Client: The target is the bacterial protein Tubby C 2: MRLMIKQRVFAWTDTYDIYDEWGNKKYFVKSEAFRLTHQVHVYDIAGNEIGLISQRLFAFLPTFDISVGGRPCGSIRKEFTFFKPSYSIEYGGWQCDGDFLSWNYSVTAGSRLVANIAKQLLSWGDTYTLDISDPGDEIMALMLVIAIDAANCSQNNN

The starting design is a 67-residue minibinder: PSEEEKEKAAEAIKKGYEAMVKEIKRQFKLAEELEVGEEEMEEVIREQKEYVRQFLENSKKLIKKVQ

The two are predicted to dock like this:
């Protein structure tokens, strides 16, 4: 299955849509900033909050806690690197690897492919695509990608 | 390893150290301003120790790579 996000410039207070492969709006995301941290809310099209990403205030390595359906289920942390960014995931034995700055990376659980993330040129402009192997992983894969984007933006103001 | 690679490594470590010191000071100042409790302060210190450990370990690896 595929989710799509139109390429955009990230801002601390931002609202954007997540589309299915047919171009229909499926989720929307509302980012807000409070005292140097991010709170990112993810809603279905009916306006129900399905996910929350909360930045930890005192983490030196940018760390985001992920809740789905009001229940904490994982986190993502930007690891220390001198050059290329690297992330660790606390959920389901998941790991991610690739080029996060060019939006060309994958998420795996052991040898199982969970998702591929790529930037593609589509008819409506440059688009980030999330190709998710199992529909059961849709929400967490989406939350992960949103959290990685937030982590990249908060540390890479240069 | 070229001399250019050694200089790049040294600059990366220097800049990383300066950023680490700046962030440590910022977080302690913020913790004092928010009057965080003992348990929260212990977590702040724990996070800083882990970050320093990772910085030193990765700096040693980078230095060894360009020797």
């Amino acid at each position: 299955m595929r989710l799509m996000i139109k390429q955009r410039v990230f801002a601390w207070t931002d609202t954007y849509d997540i589309y299915d492969e047919w171009g229909n709006k499926k989720y929307f995301v509302k980012s807000e900033a409070f005292r140097l941290t991010h709170q990112v809310h993810v809603y279905d099209i009916a306006g129900n909050e399905i996910g929350l990403i909360s930045q930890r205030l005192f983490a030196f390595l940018p760390t985001f806690d992920i809740s789905v359906g009001g229940r904490p289920c994982g986190s993502i942390r930007k690891e220390f690197t001198f050059f290329k960014p690297s992330y660790s995931i606390e959920y389901g034995g998941w790991q991610c690897d690739g080029d996060f700055l060019s939006w060309n990376y994958s998420v795996t659980a052991g040898s199982r492919l969970v998702a591929n993330i790529a930037k593609q040129l589509l008819s409506w402009g440059d688009t980030y695509t999330l190709d998710i192997s199992d529909p059961g992983d849709e929400i967490m894969a989406l939350m992960l990608v949103i959290a990685i984007d937030a982590a990249n933006c908060s540390q890479n103001n240069n | 390893p070229s001399e250019e690679e050694k200089e790049k490594a040294a600059e990366a470590i220097k800049k990383g150290y300066e950023a680490m010191v700046k962030e440590i000071k910022r977080q302690f100042k913020l913790a004092e301003e928010l009057e965080v409790g003992e348990e929260e302060m212990e977590e702040v210190i724990r996070e800083q120790k882990e970050y320093v450990r990772q910085f030193l370990e990765n700096s040693k690896k980078l230095i060894k790579k360009v020797q």

How does it sit?

Consultant: The binder's two helices lie against greasy target loops. One patch consists of the target's Leu57, Phe58, Phe60 and Leu61, and the other of its Phe80, Phe82 and Phe83. All the structures and binding outcomes we discuss are computational predictions, not measurements. We compare each variant with the parent sequence, meaning the best design so far.

Client: Start with the binder changes Lys8Arg and Leu62Ala. Lys8 rests on the target's Phe83, and Leu62 on Phe82 and Phe83.

Consultant: The variant ranks lower, and the model cannot place it confidently. Alanine probably leaves the two rings less covered, though the arginine may also matter.

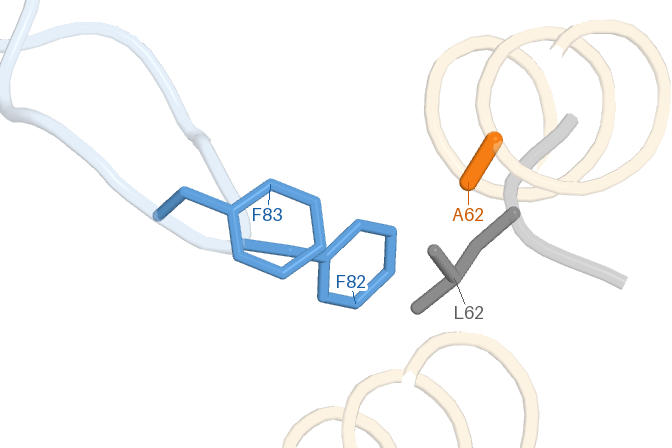
Leu62Ala beside the target's Phe82 and Phe83, with the old side chain gray, the new one orange and target residues blue. Each close-up shows one of several predicted models, with close polar atoms joined by dashes; the discussion ignores those that don't recur across predictions.

Client: What about Gln48Met alone, in the second helix? The glutamine lies against the target's Phe60.

Consultant: The calculation strongly favors it, and it becomes the parent sequence. Methionine keeps that contact, and the binder's Phe28 and Val44 join it on Phe60, although Glu23 and Lys8 lose contacts. Replacing a polar amide with a flexible, nonpolar chain likely makes a better pocket for the ring.

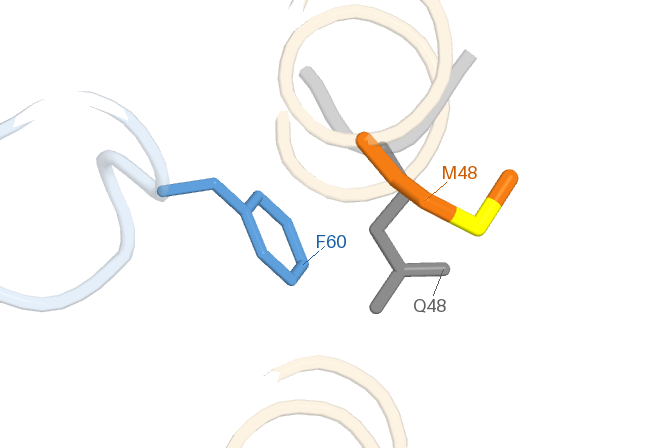
Gln48Met next to the target's Phe60.

Client: Take Phe28Tyr with Tyr51Trp. Both old residues touch the target's Phe60, and Tyr51 also meets Leu61.

Consultant: This ranks far lower, with no reliable bound structure. An added hydroxyl or a larger ring could each disturb the packing around Phe60.

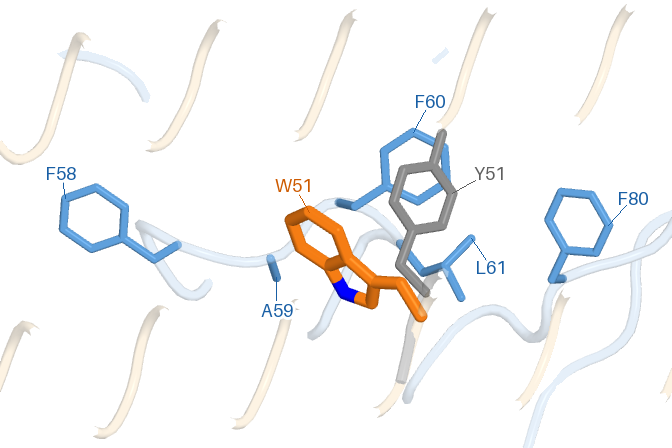
Tyr51Trp near the target's Phe60, Leu61 and Phe80.

Client: And Gln27Arg with Asn58Leu? Gln27 contacts the target's Phe58 and Phe60, while the binder's Asn58 contacts Phe80 and Phe82.

Consultant: The calculation disfavors the pair. Arg27 hydrogen-bonds to the target backbone at Leu57 and Ala59, and Leu58 keeps both rings. But the binder's Phe28, Ala31 and Gln54 lose their contacts, so the new bonds may come at the expense of packing.

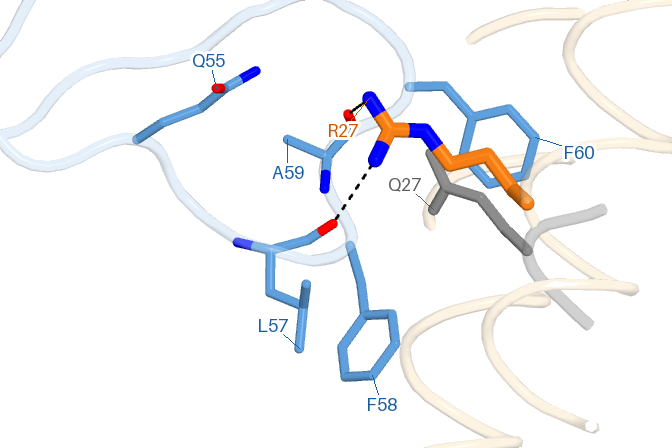
Gln27Arg by the target's Leu57, Phe58, Ala59 and Phe60.

Client: Suppose Asn58Phe comes with Leu30Met, where the leucine touches the target's Leu36, Leu57 and Phe58?

Consultant: The ranking falls steeply, and the binder's placement is uncertain. A ring at binder position 58 may be too bulky, but I cannot separate that from the methionine.

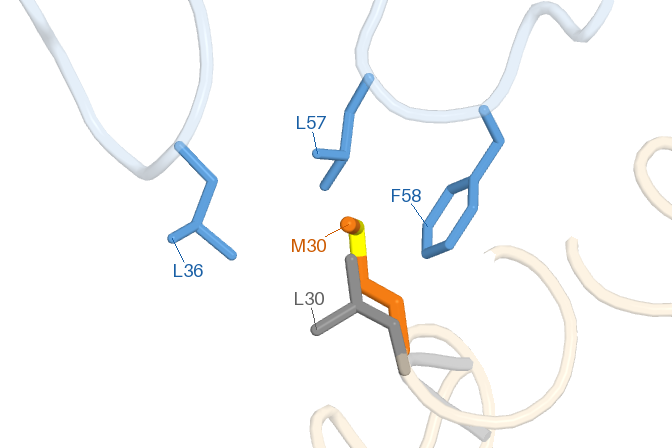
Leu30Met near the target's Leu36, Leu57 and Phe58, with the variant laid onto the earlier design's pose.

Client: How about Asn58Ala with Glu40Val? Glu40 lies on the target's Phe58.

Consultant: This variant ranks higher, and both changes carry forward. Val40 still touches Phe58, and Ala58 still touches the target's Phe80 and Phe82. Compact nonpolar groups probably suit these rings better than polar ones that must shed water, though either change could supply the gain.

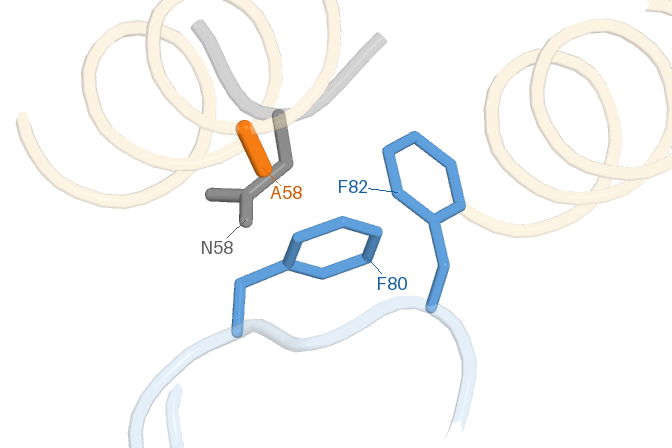
Asn58Ala beside the target's Phe80 and Phe82.

Client: What of Ala12Ile and Leu62Val? Both original residues contact the target's Phe82 and Phe83.

Consultant: They are disfavored. Ile12 keeps both contacts, but Val62 no longer reaches Phe83, and the binder's Ile13 loses Phe82. Shifting bulk from one helix to the other seems to spoil the fit.

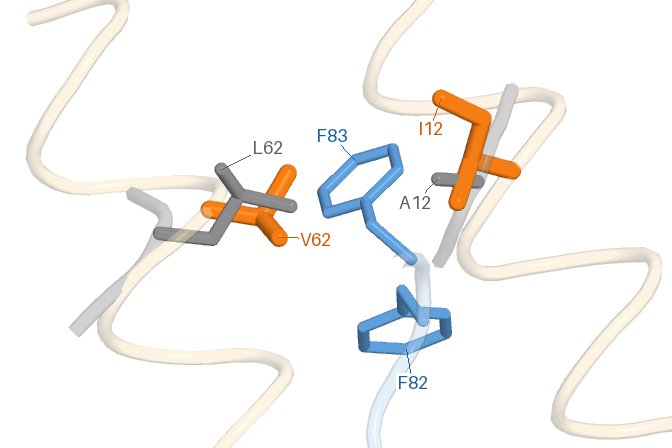
Ala12Ile and Leu62Val with the target's Phe82 and Phe83.

Client: Consider Ile13Val, Val40Ile and Phe55Trp together. On the target, Ile13 touches Phe82, Val40 touches Phe58, and the binder's Phe55 touches Phe80 and Phe82.

Consultant: The trio ranks below the parent sequence. Ile40 and Trp55 retain their partners, while Val13 only grazes Phe82. The shorter reach may contribute, as may the extra bulk at the other sites.

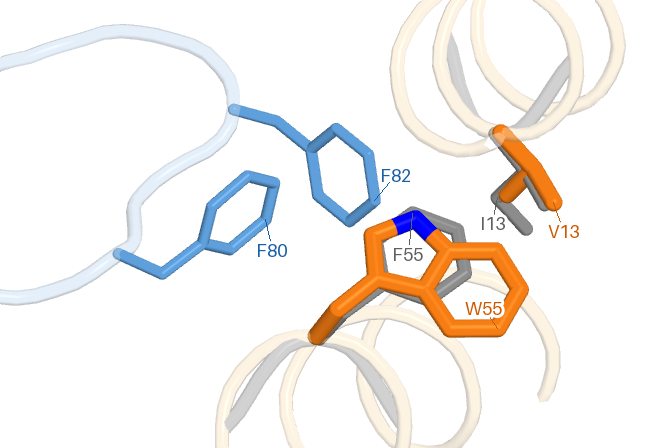
Phe55Trp and Ile13Val near the target's Phe80 and Phe82.

Client: And Glu47Asp with Tyr51Gln? Glu47 leans on the target's Phe60, and Tyr51 now spans Phe60, Leu61 and Phe80.

Consultant: The calculation strongly disfavors that. Asp47 adds a contact with Ala59 and a hydrogen bond to Phe60's backbone. However, Gln51 misses Phe80, and the binder's Phe28 and Val44 let go of Phe60. Losing the tyrosine ring plausibly loosens that pocket.

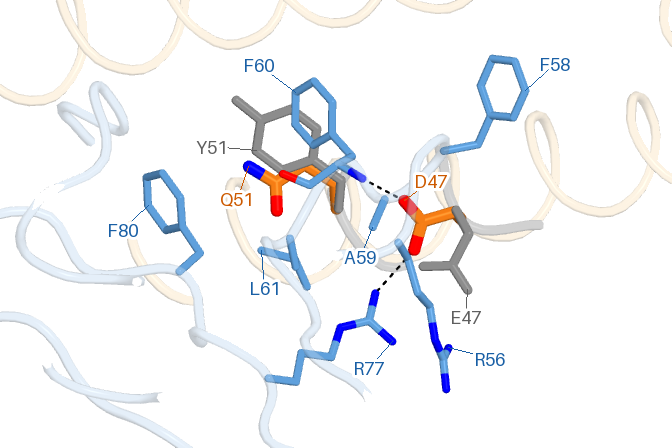
Glu47Asp and Tyr51Gln around the target's Ala59, Phe60, Leu61 and Phe80.

Client: What does Glu23Trp do by itself? The glutamate hardly reaches the target's Phe60.

Consultant: It ranks much lower. Tryptophan does pack on Phe60, but the binder's Ile24, Gln27 and Phe28 all lose that ring, while its Glu47, Glu50 and Gln54 make new contacts there. The bulky side chain appears to draw Phe60 away from its pocket into more polar surroundings.

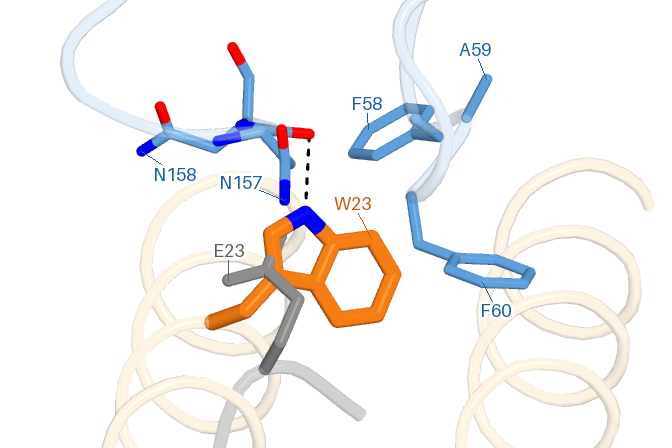
Glu23Trp by the target's Phe58, Ala59 and Phe60.

Client: Then Met48His with Glu50Asp? Met48 sits on the target's Phe60, and Glu50 forms a salt bridge with Arg77, on a target strand.

Consultant: This one is disfavored. The salt bridge survives and His48 touches Phe60, but the binder's Phe28 loses the ring. I suspect histidine is too polar, as glutamine seemed to be, although the shorter acid could contribute.

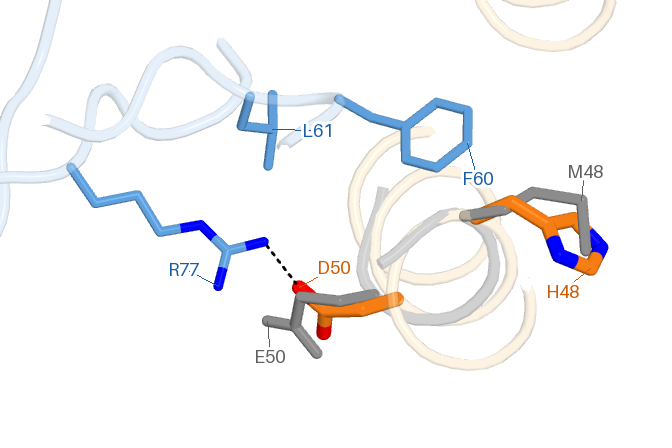
Glu50Asp and Met48His with the target's Phe60, Leu61 and Arg77.

Client: How do Val40Phe and Tyr51Glu fare? The valine covers the target's Phe58, and the tyrosine Phe60, Leu61 and Phe80.

Consultant: They rank far below the parent sequence. Phe40 stays on Phe58. Glu51 gains a salt bridge to the target's Arg77 but gives up Leu61 and Phe80, and the binder's Gln27, Phe28 and Val44 come off Phe60. The charge pair apparently cannot offset the disrupted packing.

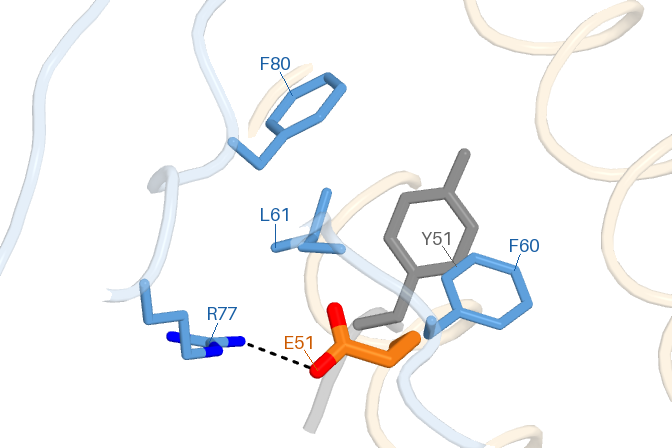
Tyr51Glu among the target's Phe60, Leu61, Arg77 and Phe80.

Client: What about Ile13Leu, Glu47Asn and Lys49Arg? Ile13 meets the target's Phe82 and Glu47 its Phe60, while Lys49 has no lasting contact.

Consultant: The calculation favors this variant, making it the new parent sequence. Asn47 packs on the target's Ala59 and Phe60 and hydrogen-bonds to the backbone of Phe58. Leu13 keeps Phe82 and Arg49 stays clear, while Ala12 loses Phe82 and Tyr51 loses Phe80. A neutral amide may suit this greasy loop better than an acid, but no variant isolates its effect.

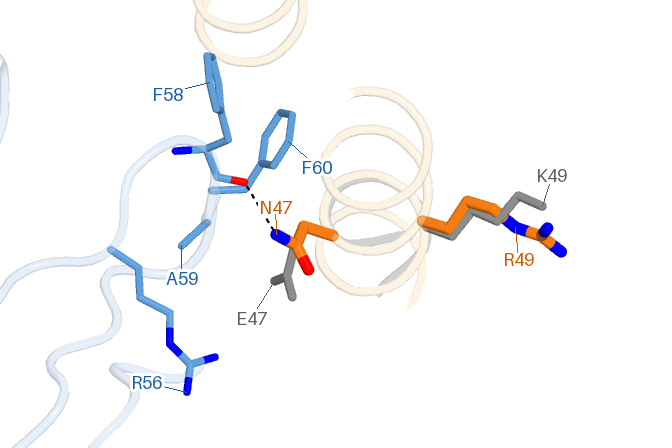
Glu47Asn and Lys49Arg, shown with the target's Phe58, Ala59 and Phe60.

Client: Take Ala58Val with Ser59His. The alanine touches the target's Phe80 and Phe82, and the serine Phe82.

Consultant: The variant drops far down the ranking and has no dependable placement. Both side chains grow, so crowding against Phe82 is a reasonable guess.

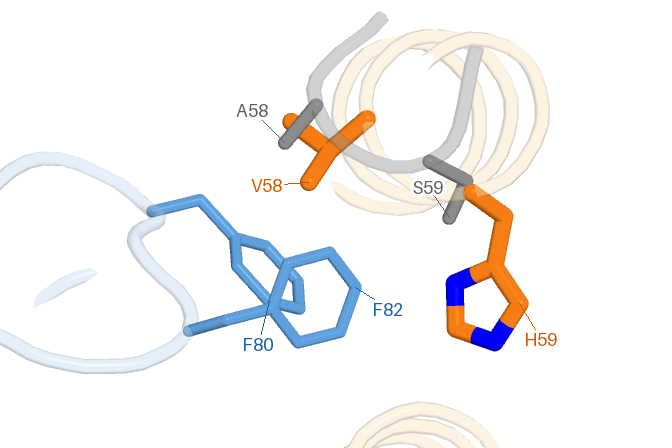
Ala58Val and Ser59His beside the target's Phe80 and Phe82.

Client: And Ala31Lys with Glu50Pro? Ala31 touches the target's Phe58, and Glu50 pairs with its Arg77.

Consultant: These are heavily disfavored, and the model settles on no trustworthy arrangement. Proline removes the acid and tends to break helices, while lysine puts a long, charged chain beside a nonpolar ring. Either might be enough.

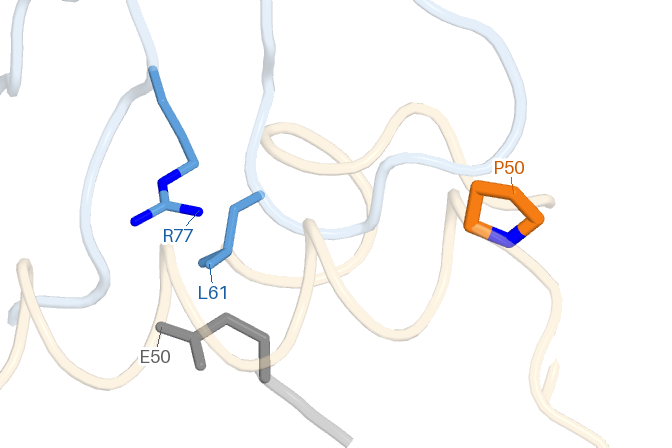
Glu50Pro near the target's Leu61 and Arg77, with the variant laid onto the earlier design's pose.

Client: What happens with Leu13Val, Glu23Asp and Ser59Asp? Leu13 and Ser59 contact the target's Phe82, and Glu23 just brushes Phe60.

Consultant: The result ranks much lower. All three positions keep their contacts, and the binder's Lys8 loses Phe83 while Ala12 regains Phe82 and Tyr51 regains Phe80. That hardly explains such a fall, but aspartate's charge against Phe82 may be costly.

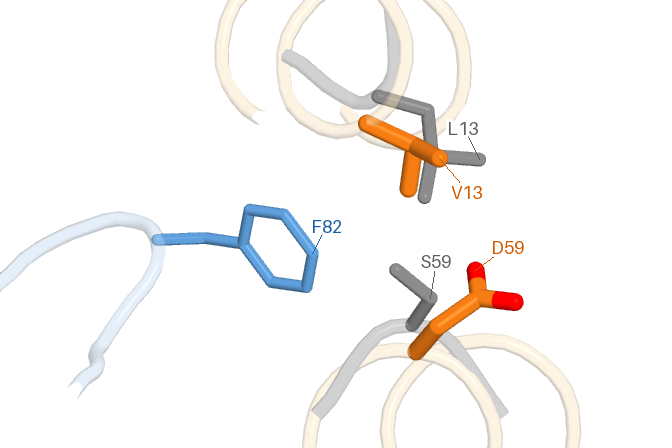
Leu13Val and Ser59Asp next to the target's Phe82.

Client: Suppose we pair Tyr51Phe with Phe55Trp? Tyr51 lies on the target's Phe60 and Leu61, and the binder's Phe55 on Phe80 and Phe82.

Consultant: The calculation disfavors it. Both new rings keep the same partners, so the contacts give no explanation. Trp55 has now appeared in two lower-ranking variants, though never alone.

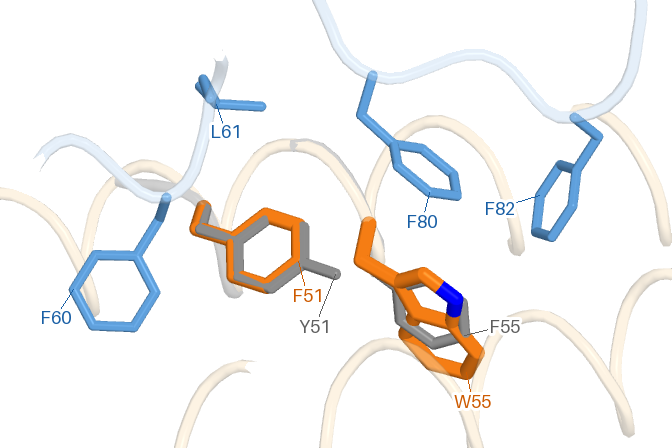
Tyr51Phe and Phe55Trp with the target's Phe60, Leu61, Phe80 and Phe82.

Client: And Glu50Arg with Leu62Phe? Glu50 bridges to the target's Arg77, and Leu62 covers its Phe82 and Phe83.

Consultant: That ranks far lower. Arg50 places a positive charge near Arg77, probably turning attraction into repulsion. Phe62 keeps both partners, but the binder's Lys8 loses Phe83 and its Phe28 loses Phe60, so altered packing may share the blame.

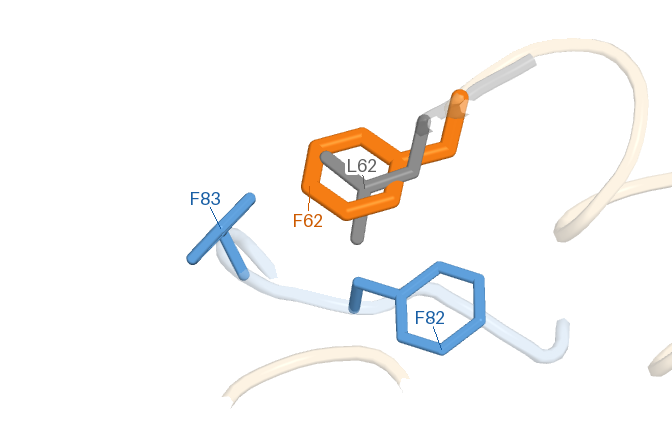
Leu62Phe beside the target's Phe82 and Phe83.

Client: Which design comes out best overall?

Consultant: The one carrying Ile13Leu, Glu40Val, Glu47Asn, Gln48Met, Lys49Arg and Asn58Ala. It ranks far above the start, and its predicted interface is confident.

Its sequence is: PSEEEKEKAAEALKKGYEAMVKEIKRQFKLAEELEVGEEVMEEVIRNMREYVRQFLEASKKLIKKVQ

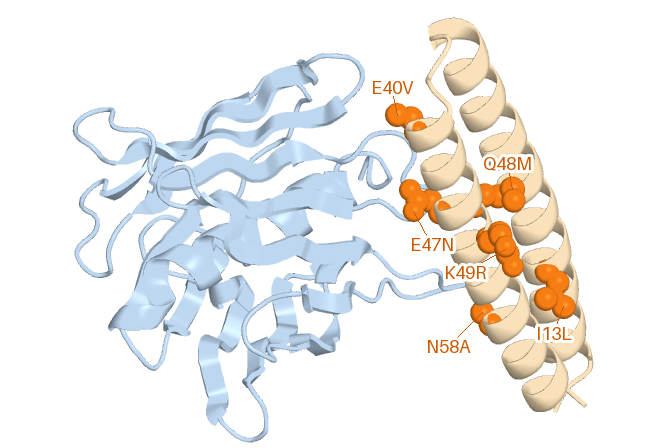
The whole final complex, with the target pale blue, the binder pale orange and side chains that differ from the start as orange spheres.

Client: So what does this target want from a binder?

Consultant: The predictions favor closely fitted, largely nonpolar cover for its loop phenylalanines. The target's Phe60 sits among the binder's Ile24, Gln27, Phe28, Val44, Met48 and Tyr51. Methionine at 48 is the one gain traced to a single change, and every variant replacing Tyr51 ranks lower. The target's Phe58 takes compact aliphatic residues such as Leu30, Ala31 and Val40. Around its Phe80, Phe82 and Phe83, the favored binder has leucines at 13 and 62, phenylalanine at 55, and small residues at 12, 58 and 59.

Polar contacts complete the fit, with a neutral amide at binder position 47 bonding to the loop backbone and glutamate at 50 facing the target's Arg77. Since most changes come in groups, these preferences are tentative. The predictions argue against bulk at binder positions 23, 58 and 59, added charge against the rings, proline or a positive charge at 50, and new polar bonds that cost the packing around the target's Phe60.